The target was the tRNA threonylcarbamoyladenosine biosynthesis protein TsaE from unclassified Candidatus Rokubacteria.

Target sequence: MVATAVEIVSPSAESTEAAGERLGATLGPGAVVALTGELGAGKTCFVQGLVRGLGATVRATSPTFVLVNQYSGRVPIHHVDAYRTDSMTELLDLGLLEMVGGEGVTVIEWADKLTPLLPPDAVHVHIAGVGDEPRTITIRS

Starting minibinder sequence: PTEMERRVGAGFREVLAVLEQLAEHRRRPGYGSRARVLAHIARKSGSLRWIARLARVLYEIIVEEVTKDADEGDYRLLRRLRRALEAMLRALQ

Co-folded model of the target and the binder:
């Protein structure tokens, strides 16, 4: 098995969003993107790009309190934030398995809490850096 | 199919059956919905290891949910579920 890893240095929010857009343009039905990084690293900014790259016309917003936002691009887009829940039951009741096993694209912020549920071909994105620092974005496929 | 695939498949079918029986026993259709989604994923996925991981996660969640107010029928179903999961995991080693 060959793992592919790409490292991107992002000096700005605009660059982080652009990286997300480039990834989104490549994704097909059923893709899962697992996104990790510290609070303030730019995960939602990356998702704003990703959702636009998937062809959505609305701007992504953080689903922290509602756990899941839905957008429509060339396929359904499920935007999940696992930050505030320790309840896997709650996520399952919202349809997490249907999302991951379905034909839409599922992007999960704070995905390390959900590692056992991720399909083996999930795209893993890690964003390192906070504050005024450049970000290092690692995309592993 | 290989012997490993046959044994994982048998365990997986038992997992699905137990989830349907839990749905009936507890009057919780959600367990049946979980079974149908797992079956769908298994038909589409080539990863028996991922299916076994999903089954394991569901087992842990279901144990937590069910033992809050379990009766003897619940415990019998949970034991069947655990045995099925263990059979799958052994076959994958």
């Amino acid at each position: 098995m060959v793992a592919t890893a790409v490292e991107i240095v992002s000096p700005s929010a605009e660059s982080t969003e652009a990286a997300g857009e480039r990834l989104g343009a490549t994704l097909g039905p059923g893709a899962v993107v697992a996104l990790t990084g510290e609070l303030g690293a730019g995960k939602t900014c990356f998702v704003q790009g990703l959702v636009r790259g998937l062809g959505a016309t609305v701007r992504a917003t953080s689903p922290t309190f509602v756990l899941v936002n839905q957008y429509s691009g060339r396929v359904p887009i499920h935007h999940v934030d696992a930050y505030r829940t320790d309840s896997m039951t709650e996520l399952l009741d919202l349809g997490l398995l249907e999302m991951v096993g379905g034909e839409g694209v599922t992007v999960i912020e704070w995905a390390d809490k959900l590692t056992p549920l991720l399909p083996p071909d999930a795209v893993h994105v890690h964003i390192a850096g906070v504050g005024d620092e450049p970000r290092t974005i690692t995309i592993r496929s | 199919p290989t012997e490993m695939e046959r044994r994982v498949g048998a365990g997986f079918r038992e997992v699905l059956a137990v989830l349907e029986q839990l749905a009936e026993h507890r009057r919780r259709p959600g367990y049946g919905s979980r079974a149908r989604v797992l079956a769908h994923i298994a038909r589409k996925s080539g990863s028996l290891r991922w299916i076994a991981r999903l089954a394991r996660v569901l087992y842990e969640i279901i144990v937590e949910e069910v033992t809050k107010d379990a009766d003897e029928g619940d415990y019998r179903l949970l034991r069947r579920l655990r045995r099925a999961l263990e059979a799958m995991l052994r076959a994958l080693q």

All structures were predicted, and all effects on binding were computed from them rather than measured.

## Mutant 1: p.Leu54Met and p.Glu65Phe

Both mutations lay in helix 3 of the binder, where Leu54 rested against target Leu117 and Glu65 formed a hydrogen bond with target Thr89. The pair was predicted to be strongly deleterious, so the starting design remained the running best. The mutant could not be placed reliably on the target. Phenylalanine cannot supply glutamate's hydrogen bond, and methionine is more flexible than leucine, so either change may have contributed.

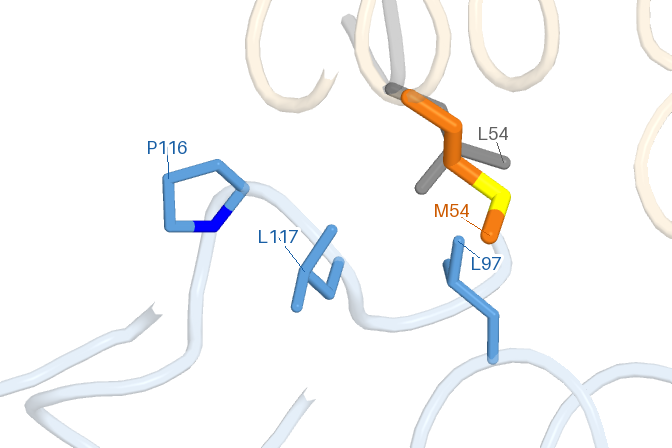
Close-up of p.Leu54Met, with the old side chain in gray, the new one in orange, and target Leu97, Pro116 and Leu117 in blue. Here and below, any dashes link polar atoms that lie close in one sampled model; some don't hold up in repeat predictions, and the text doesn't count them.

## Mutant 2: p.Trp50Met and p.Val57Leu

Binder Trp50, in helix 3, covered target Val100, Leu118, Pro119 and Pro120 and hydrogen-bonded to the backbone of Leu117 and Leu118. Two turns along, Val57 touched target Pro116 and Leu117. Replacing both was predicted to be highly deleterious, and no dependable binding arrangement emerged. Loss of the broad indole ring was a plausible cause, although its effect could not be separated from that of the larger leucine.

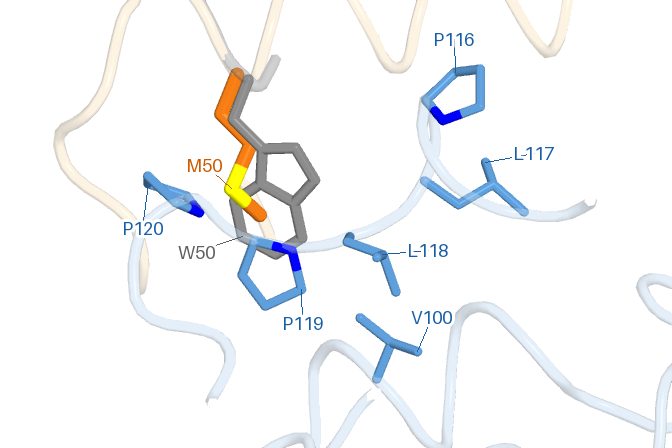
The p.Trp50Met mutation, overlaid on the earlier design's pose, beside target Val100 and Pro116 through Pro120.

## Mutant 3: p.Trp50Ile

Here only binder Trp50 changed, the residue lying across target Val100 and the loop from Leu118 to Pro120. This mutation alone was predicted to be strongly deleterious. Its new contacts were uncertain, but the result suggested that hydrophobicity was not enough at this position. Isoleucine has neither a flat ring to lay against prolines nor a side-chain donor for a backbone carbonyl.

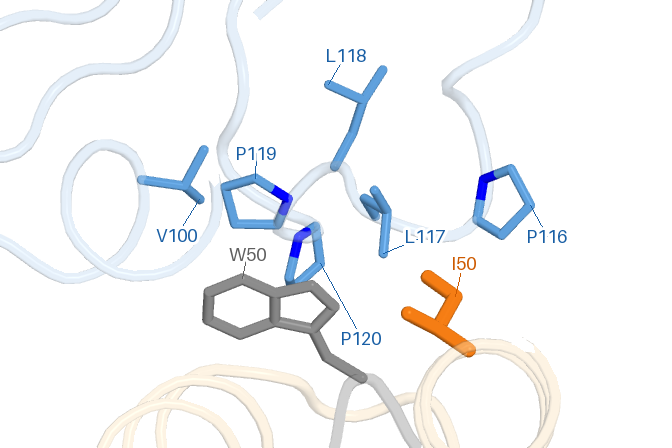
The p.Trp50Ile mutation with target Val100 and Pro116 through Pro120.

## Mutant 4: p.Ile41Glu and p.Leu58Val

Ile41, in binder helix 2, sat against target Gly101, while Leu58, in helix 3, met target Leu97. A large deleterious effect was predicted, with no trustworthy model of the complex. Glycine lets a neighbouring side chain approach the backbone closely, and a glutamate there may have had to shed water without gaining a charged partner. The shorter valine may also have fallen short of target Leu97.

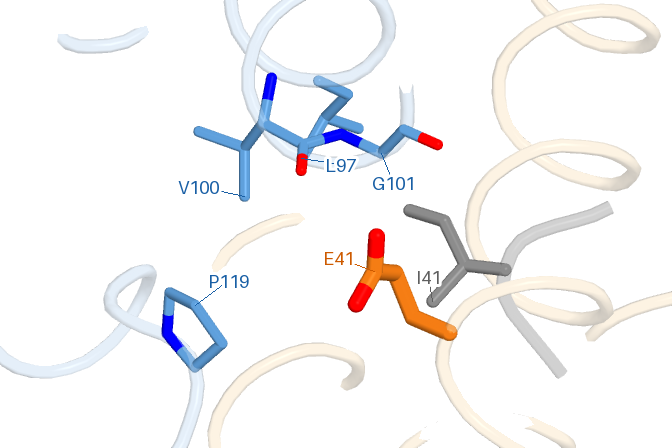
The p.Ile41Glu mutation near target Leu97, Val100, Gly101 and Pro119.

## Mutant 5: p.Arg53Lys and p.Leu58Glu

In binder helix 3, Arg53 hydrogen-bonded to the backbone of target Pro116 and Leu118, and Leu58 made a nonpolar contact with target Leu97. Together the mutations were predicted to be severely deleterious, and the binder's placement was unresolved. Lysine kept the positive charge but offered a different hydrogen-bonding geometry. A carboxylate facing a leucine seemed the greater chemical mismatch, though neither mutation was tested alone.

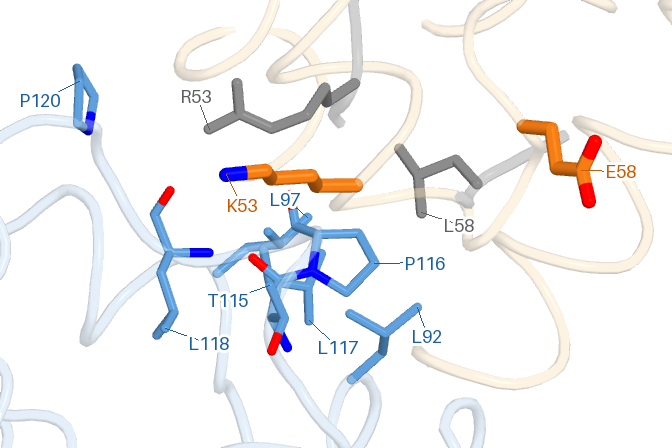
Both p.Arg53Lys and p.Leu58Glu, overlaid on the earlier design's pose, with target residues including Leu92, Leu97, Pro116 and Leu118.

## Mutant 6: p.His40Ser and p.Trp50Ile

His40, in binder helix 2, only grazed target Gly101, whereas binder Trp50 lay broadly over the target loop around Pro119. The prediction was strongly deleterious and gave no reliable contacts. Since p.Trp50Ile had fared similarly by itself, the missing ring was probably sufficient to explain the result, and the serine provided no evident rescue.

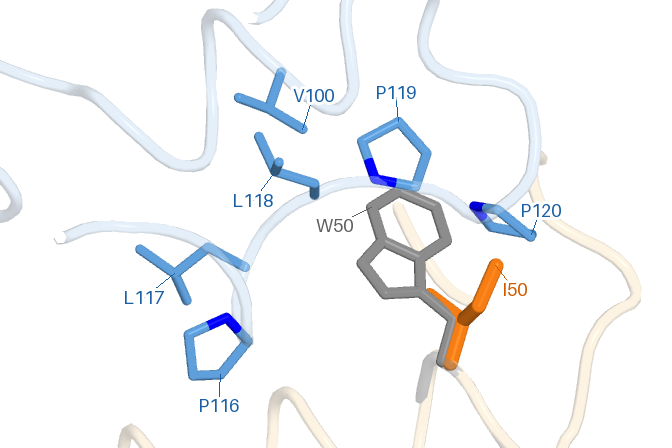
The p.Trp50Ile mutation, superimposed on the earlier design's pose, with target Val100 and Pro116 through Pro120.

## Mutant 7: p.Ile41Leu and p.Arg53His

These mutations altered binder Ile41, which touched target Gly101, and binder Arg53, which reached the backbone of target Pro116 and Leu118. The combination was predicted to be deleterious, though less so than the preceding mutants. No well-defined complex was available to explain why. Leucine preserved nonpolar character with a different branching pattern, while histidine may have been poorly shaped to reach the target backbone.

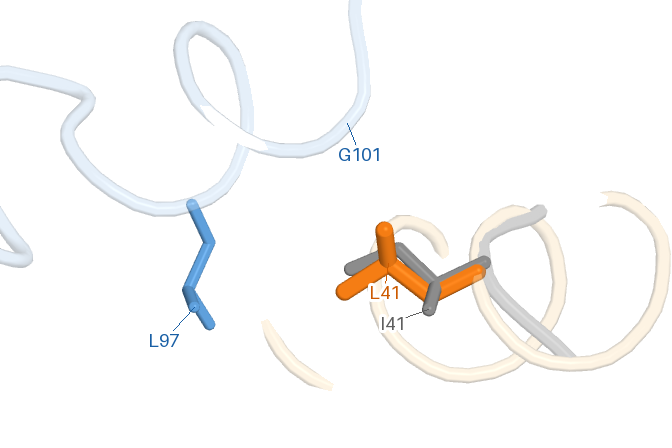
The p.Ile41Leu mutation beside target Leu97 and Gly101.

## Mutant 8: p.Ile41Thr and p.Lys44Asp

Along binder helix 2, Ile41 contacted target Gly101 and Lys44 formed a salt bridge with target Glu103. Changing both was predicted to be strongly deleterious, leaving the starting design as the running best. The binding geometry was uncertain. Aspartate could have turned an attraction to target Glu103 into a repulsion, and threonine offered less nonpolar surface than isoleucine.

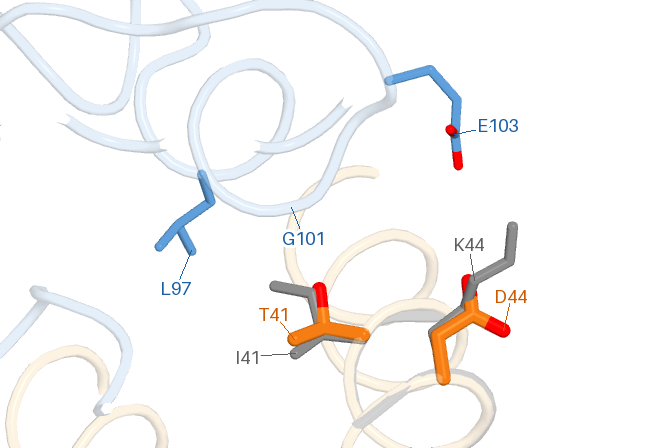
Both p.Lys44Asp and p.Ile41Thr, with target Leu97, Gly101 and Glu103.

## Mutant 9: p.Leu54Ile and p.Ile61Ala

On binder helix 3, Leu54 touched target Leu117, and Ile61 lay against target Met88 and Leu92. This pair was predicted to be strongly beneficial, and both mutations entered the running best.

Binder Ile54 now spanned target Leu97 and Leu117, while Ala61 only brushed target Met88, Thr89 and Leu92. Elsewhere, binder Arg28 gained a salt bridge with target Asp93, binder Arg34 met target Leu92, and binder Val57 reached target Met88. These scattered gains suggested that the helices had settled more snugly onto the target, although neither mutation could be credited separately.

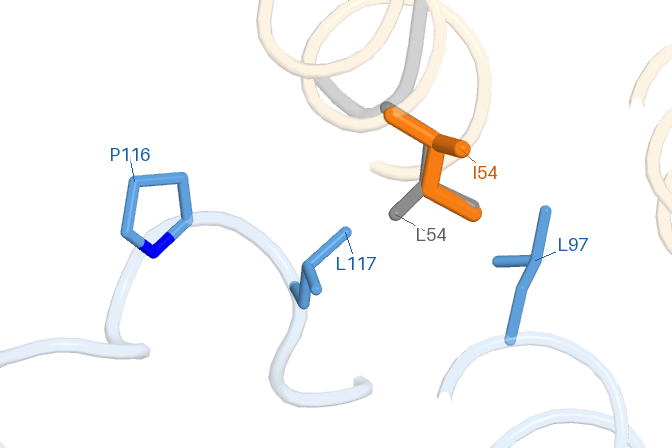
The p.Leu54Ile mutation among target Leu97, Pro116 and Leu117.

## Mutant 10: p.Arg28Leu and p.Glu65Asp

Arg28, in a binder loop, paired with target Asp93, while Glu65, in helix 3, touched and hydrogen-bonded to target Thr89. Relative to the new running best, the mutations were predicted to be deleterious and were not kept. Neither replacement maintained a consistent target contact. Leucine lacked the charge for a salt bridge, and aspartate, one methylene shorter than glutamate, probably lacked the reach.

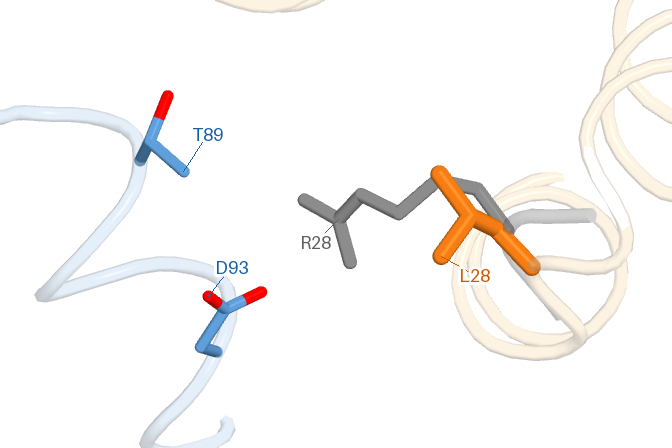
The p.Arg28Leu mutation with target Thr89 and Asp93.

## Mutant 11: p.Arg34Trp

Arg34, in binder helix 2, leaned on target Leu92 and formed a salt bridge with target Asp93. Tryptophan in its place was predicted to be highly beneficial, and this mutant became the running best.

Binder Trp34 covered both target Thr89 and Leu92 and hydrogen-bonded to target Asp93, although binder Ile41 lost a contact with target Leu97. Because the mutation stood alone, the gain could be assigned to it. The rigid indole probably buried more surface than arginine while still satisfying the aspartate with a hydrogen bond.

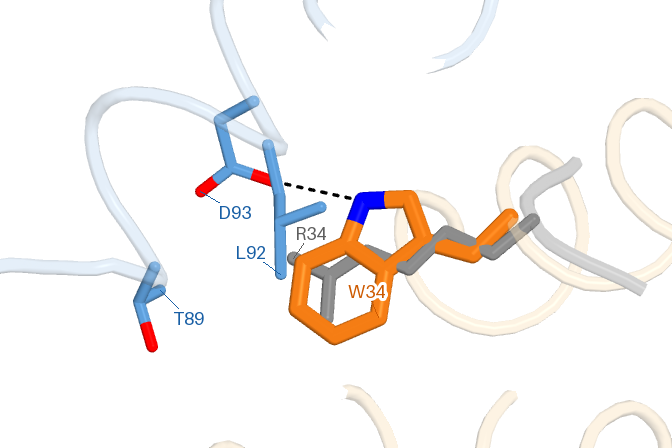
The p.Arg34Trp mutation against target Thr89, Leu92 and Asp93.

## Mutant 12: p.Val37Ala and p.Arg53Ser

Val37, in binder helix 2, contacted target Leu97 and Glu98. Binder Arg53 rested on target Pro116 and hydrogen-bonded to the backbone of Pro116 and Leu118. The two smaller residues were predicted to be beneficial together, and both were carried forward.

Binder Ala37 kept the same neighbours, Ser53 retained the hydrogen bond to target Pro116, and binder Ile41 regained its contact with target Leu97. Reduced bulk may have allowed a closer fit that outweighed the lost bond to target Leu118, but the share of each mutation was unknown.

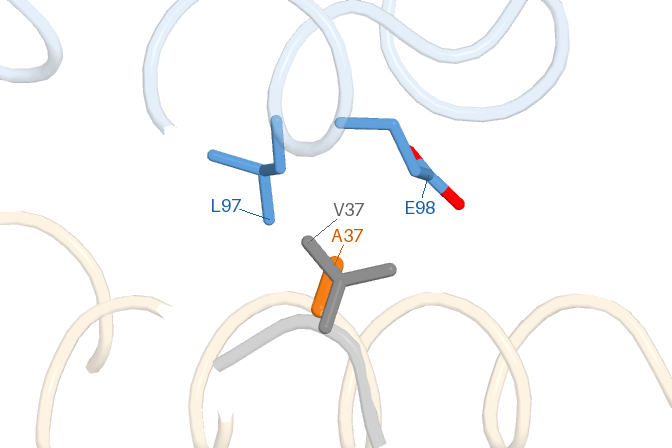
The p.Val37Ala mutation next to target Leu97 and Glu98.

## Mutant 13: p.Ser33Tyr and p.Lys44Thr

In binder helix 2, Ser33 skimmed target Glu98, while Lys44 bonded to the backbone of target Gly101 and Gly102 and paired with target Glu103. The predicted effect was neutral, so the running best was unchanged. Binder Tyr33 remained at the fringe of target Glu98, and Thr44 scarcely reached target Gly101. The contacts did not explain why losing lysine's interactions cost so little; exposure to water may have limited their value.

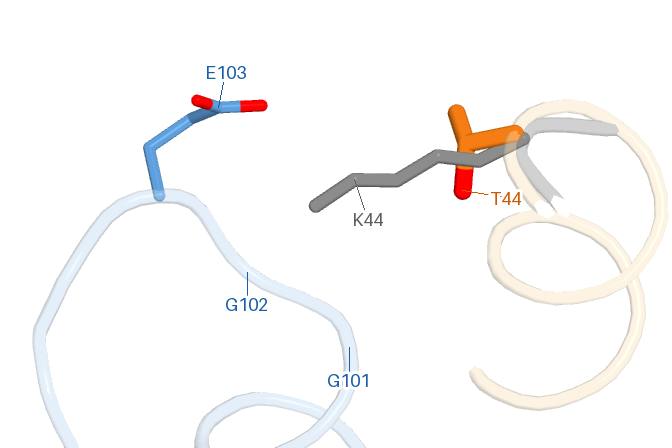
The p.Lys44Thr mutation with target Gly101, Gly102 and Glu103.

## Mutant 14: p.Val15Phe

Val15 belonged to binder helix 1 and had no persistent contact with the target. Its replacement was predicted to be neutral and was not retained. Phenylalanine likewise found no target partner, presumably because the position was too far from the interface for added bulk to matter.

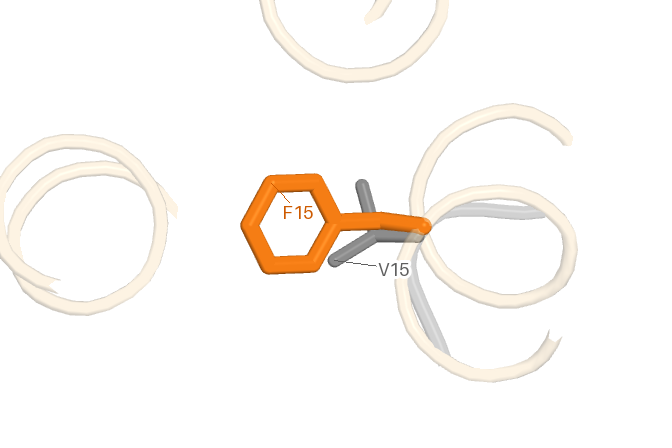
The p.Val15Phe mutation, with no target residue near enough to be drawn.

## Mutant 15: p.Trp50Tyr and p.Ala87Glu

In the running best, binder Trp50 lay along target Leu117 through Pro120 and hydrogen-bonded to the backbone of Leu117 and Leu118. Ala87, in binder helix 4, had no stable target contact. The prediction for this pair was neutral, and neither mutation was adopted.

Binder Tyr50 covered the same stretch and kept the bond to target Leu117. Binder Glu87 stayed unengaged, and Ser47, in a binder loop, lost contact with target Pro120. Although isoleucine and methionine had been tested in a different background, the contrast suggested that position 50 favored an aromatic ring bearing a hydrogen-bond donor.

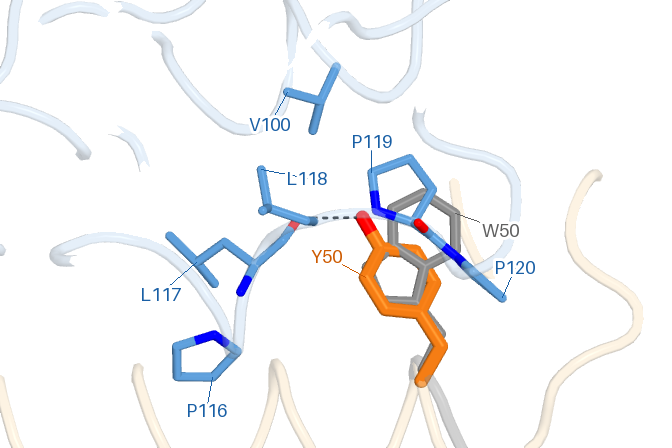
The p.Trp50Tyr mutation alongside target Val100 and Pro116 through Pro120.

## Mutant 16: p.Ile54Met and p.Val57Leu

Binder Ile54 bridged target Leu97 and Leu117, and binder Val57 touched target Met88, Pro116 and Leu117. Lengthening both side chains was predicted to be deleterious, and the running best stood.

Met54 kept target Leu117 but lost Leu97, whereas Leu57 retained valine's partners. Binder Ser53 and Ala61 gained packing against target Pro116 and Met88, respectively, without offsetting the loss. Bridging the two target leucines may have mattered more, although a poorer fit at position 57 could not be excluded.

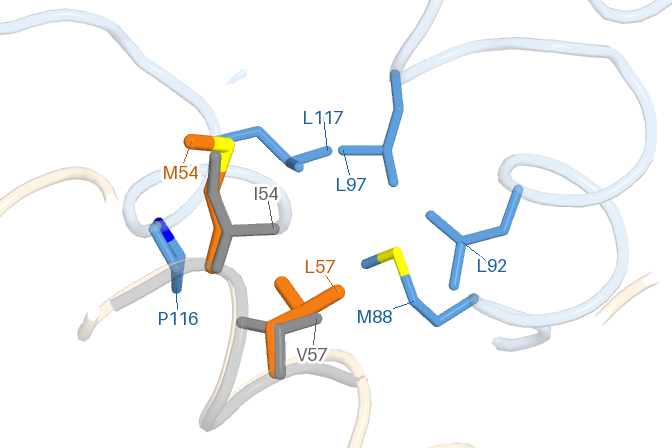
Both p.Val57Leu and p.Ile54Met among target Met88, Leu92, Leu97, Pro116 and Leu117.

## Mutant 17: p.Ser53His and p.Ile54His

Binder Ser53 hydrogen-bonded to the backbone of target Pro116, and its neighbour Ile54 lay against target Leu97 and Leu117. The two histidines were predicted to be strongly deleterious and were discarded.

His53 lost the hydrogen bond and hardly met target Pro116, while His54 still touched both leucines. Binder Trp34 gained a bond to the backbone of target Leu92, binder Trp50 reached target Val100, and binder Ser47 parted from target Pro120. A polar imidazole between leucines and the missing bond at position 53 were both plausible costs: touching the same residues did not guarantee suitable chemistry.

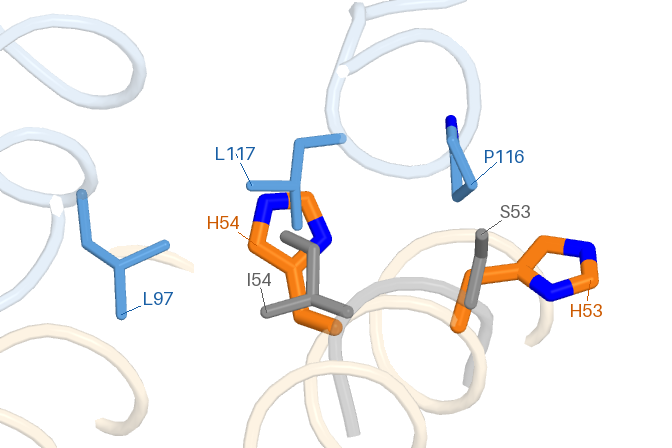
Both p.Ile54His and p.Ser53His, with target Leu97, Pro116 and Leu117.

## Mutant 18: p.Ala37Glu and p.Ala61Arg

Binder Ala37 sat against target Leu97 and Glu98, and binder Ala61 made only glancing contact with target Thr89 and Leu92. The charged replacements were predicted to be neutral, leaving the running best in place.

Glu37 kept alanine's partners and hydrogen-bonded to the backbone of target Glu98, but also came close to that residue's negative charge. Arg61 lay against target Met88, and binder Trp34 gained a bond to the backbone of target Leu92. The added contacts and the repulsion may have cancelled, and neither position appeared to require a small residue strictly.

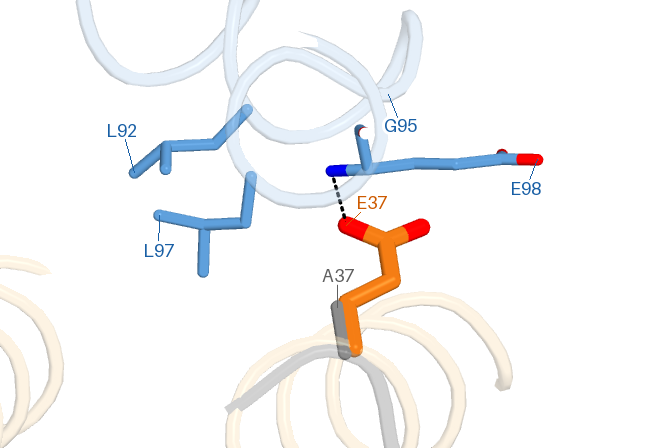
The p.Ala37Glu mutation near target Leu92, Gly95, Leu97 and Glu98.

## What the predictions favored

The overall best was mutant 12, whose predicted binding was far better than that of the starting design. It carried p.Arg34Trp, p.Val37Ala, p.Arg53Ser, p.Leu54Ile and p.Ile61Ala.

Final sequence: PTEMERRVGAGFREVLAVLEQLAEHRRRPGYGSWARALAHIARKSGSLRWIASIARVLYEAIVEEVTKDADEGDYRLLRRLRRALEAMLRALQ

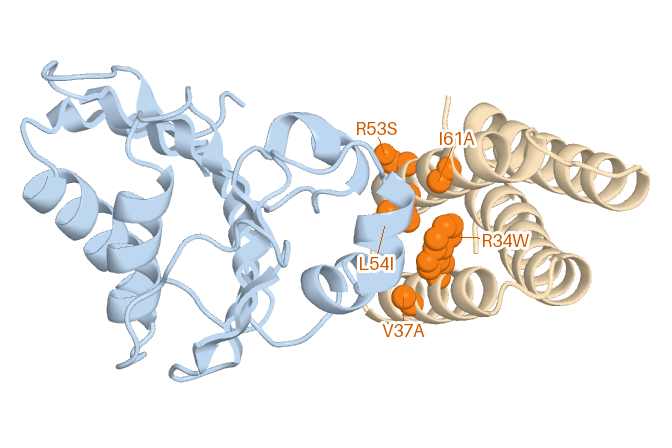
The whole final complex, with the target in pale blue, the binder in pale orange, and side chains that differ from the start as orange spheres.

The predictions favored a nonpolar centre flanked by aromatic residues able to donate hydrogen bonds. On one side, binder Trp34 covered target Thr89 and Leu92 and bonded to Asp93. On the other, tryptophan or tyrosine at binder position 50 lay along target Leu117 through Pro120. Between them, binder Ile41, Ile54, Val57 and Leu58 supplied branched nonpolar side chains for target Met88, Leu92, Leu97, Gly101 and Leu117.

Around this centre, the best model had a serine at binder position 53 bonding to the target backbone, and alanines at 37 and 61, where longer residues were tolerated together. Binder Arg28 complemented target Asp93 and seemed worth keeping, while the salt bridge from binder Lys44 appeared dispensable.

The clearest change to avoid was replacing the ring at binder position 50 with an aliphatic side chain. On evidence from paired mutations only, the predictions also disfavored polar or charged residues at 41, 54 and 58, methionine at 54, leucine at 57, histidine at 53, an acid at 44, and loss of the polar contacts made from 28 and 65.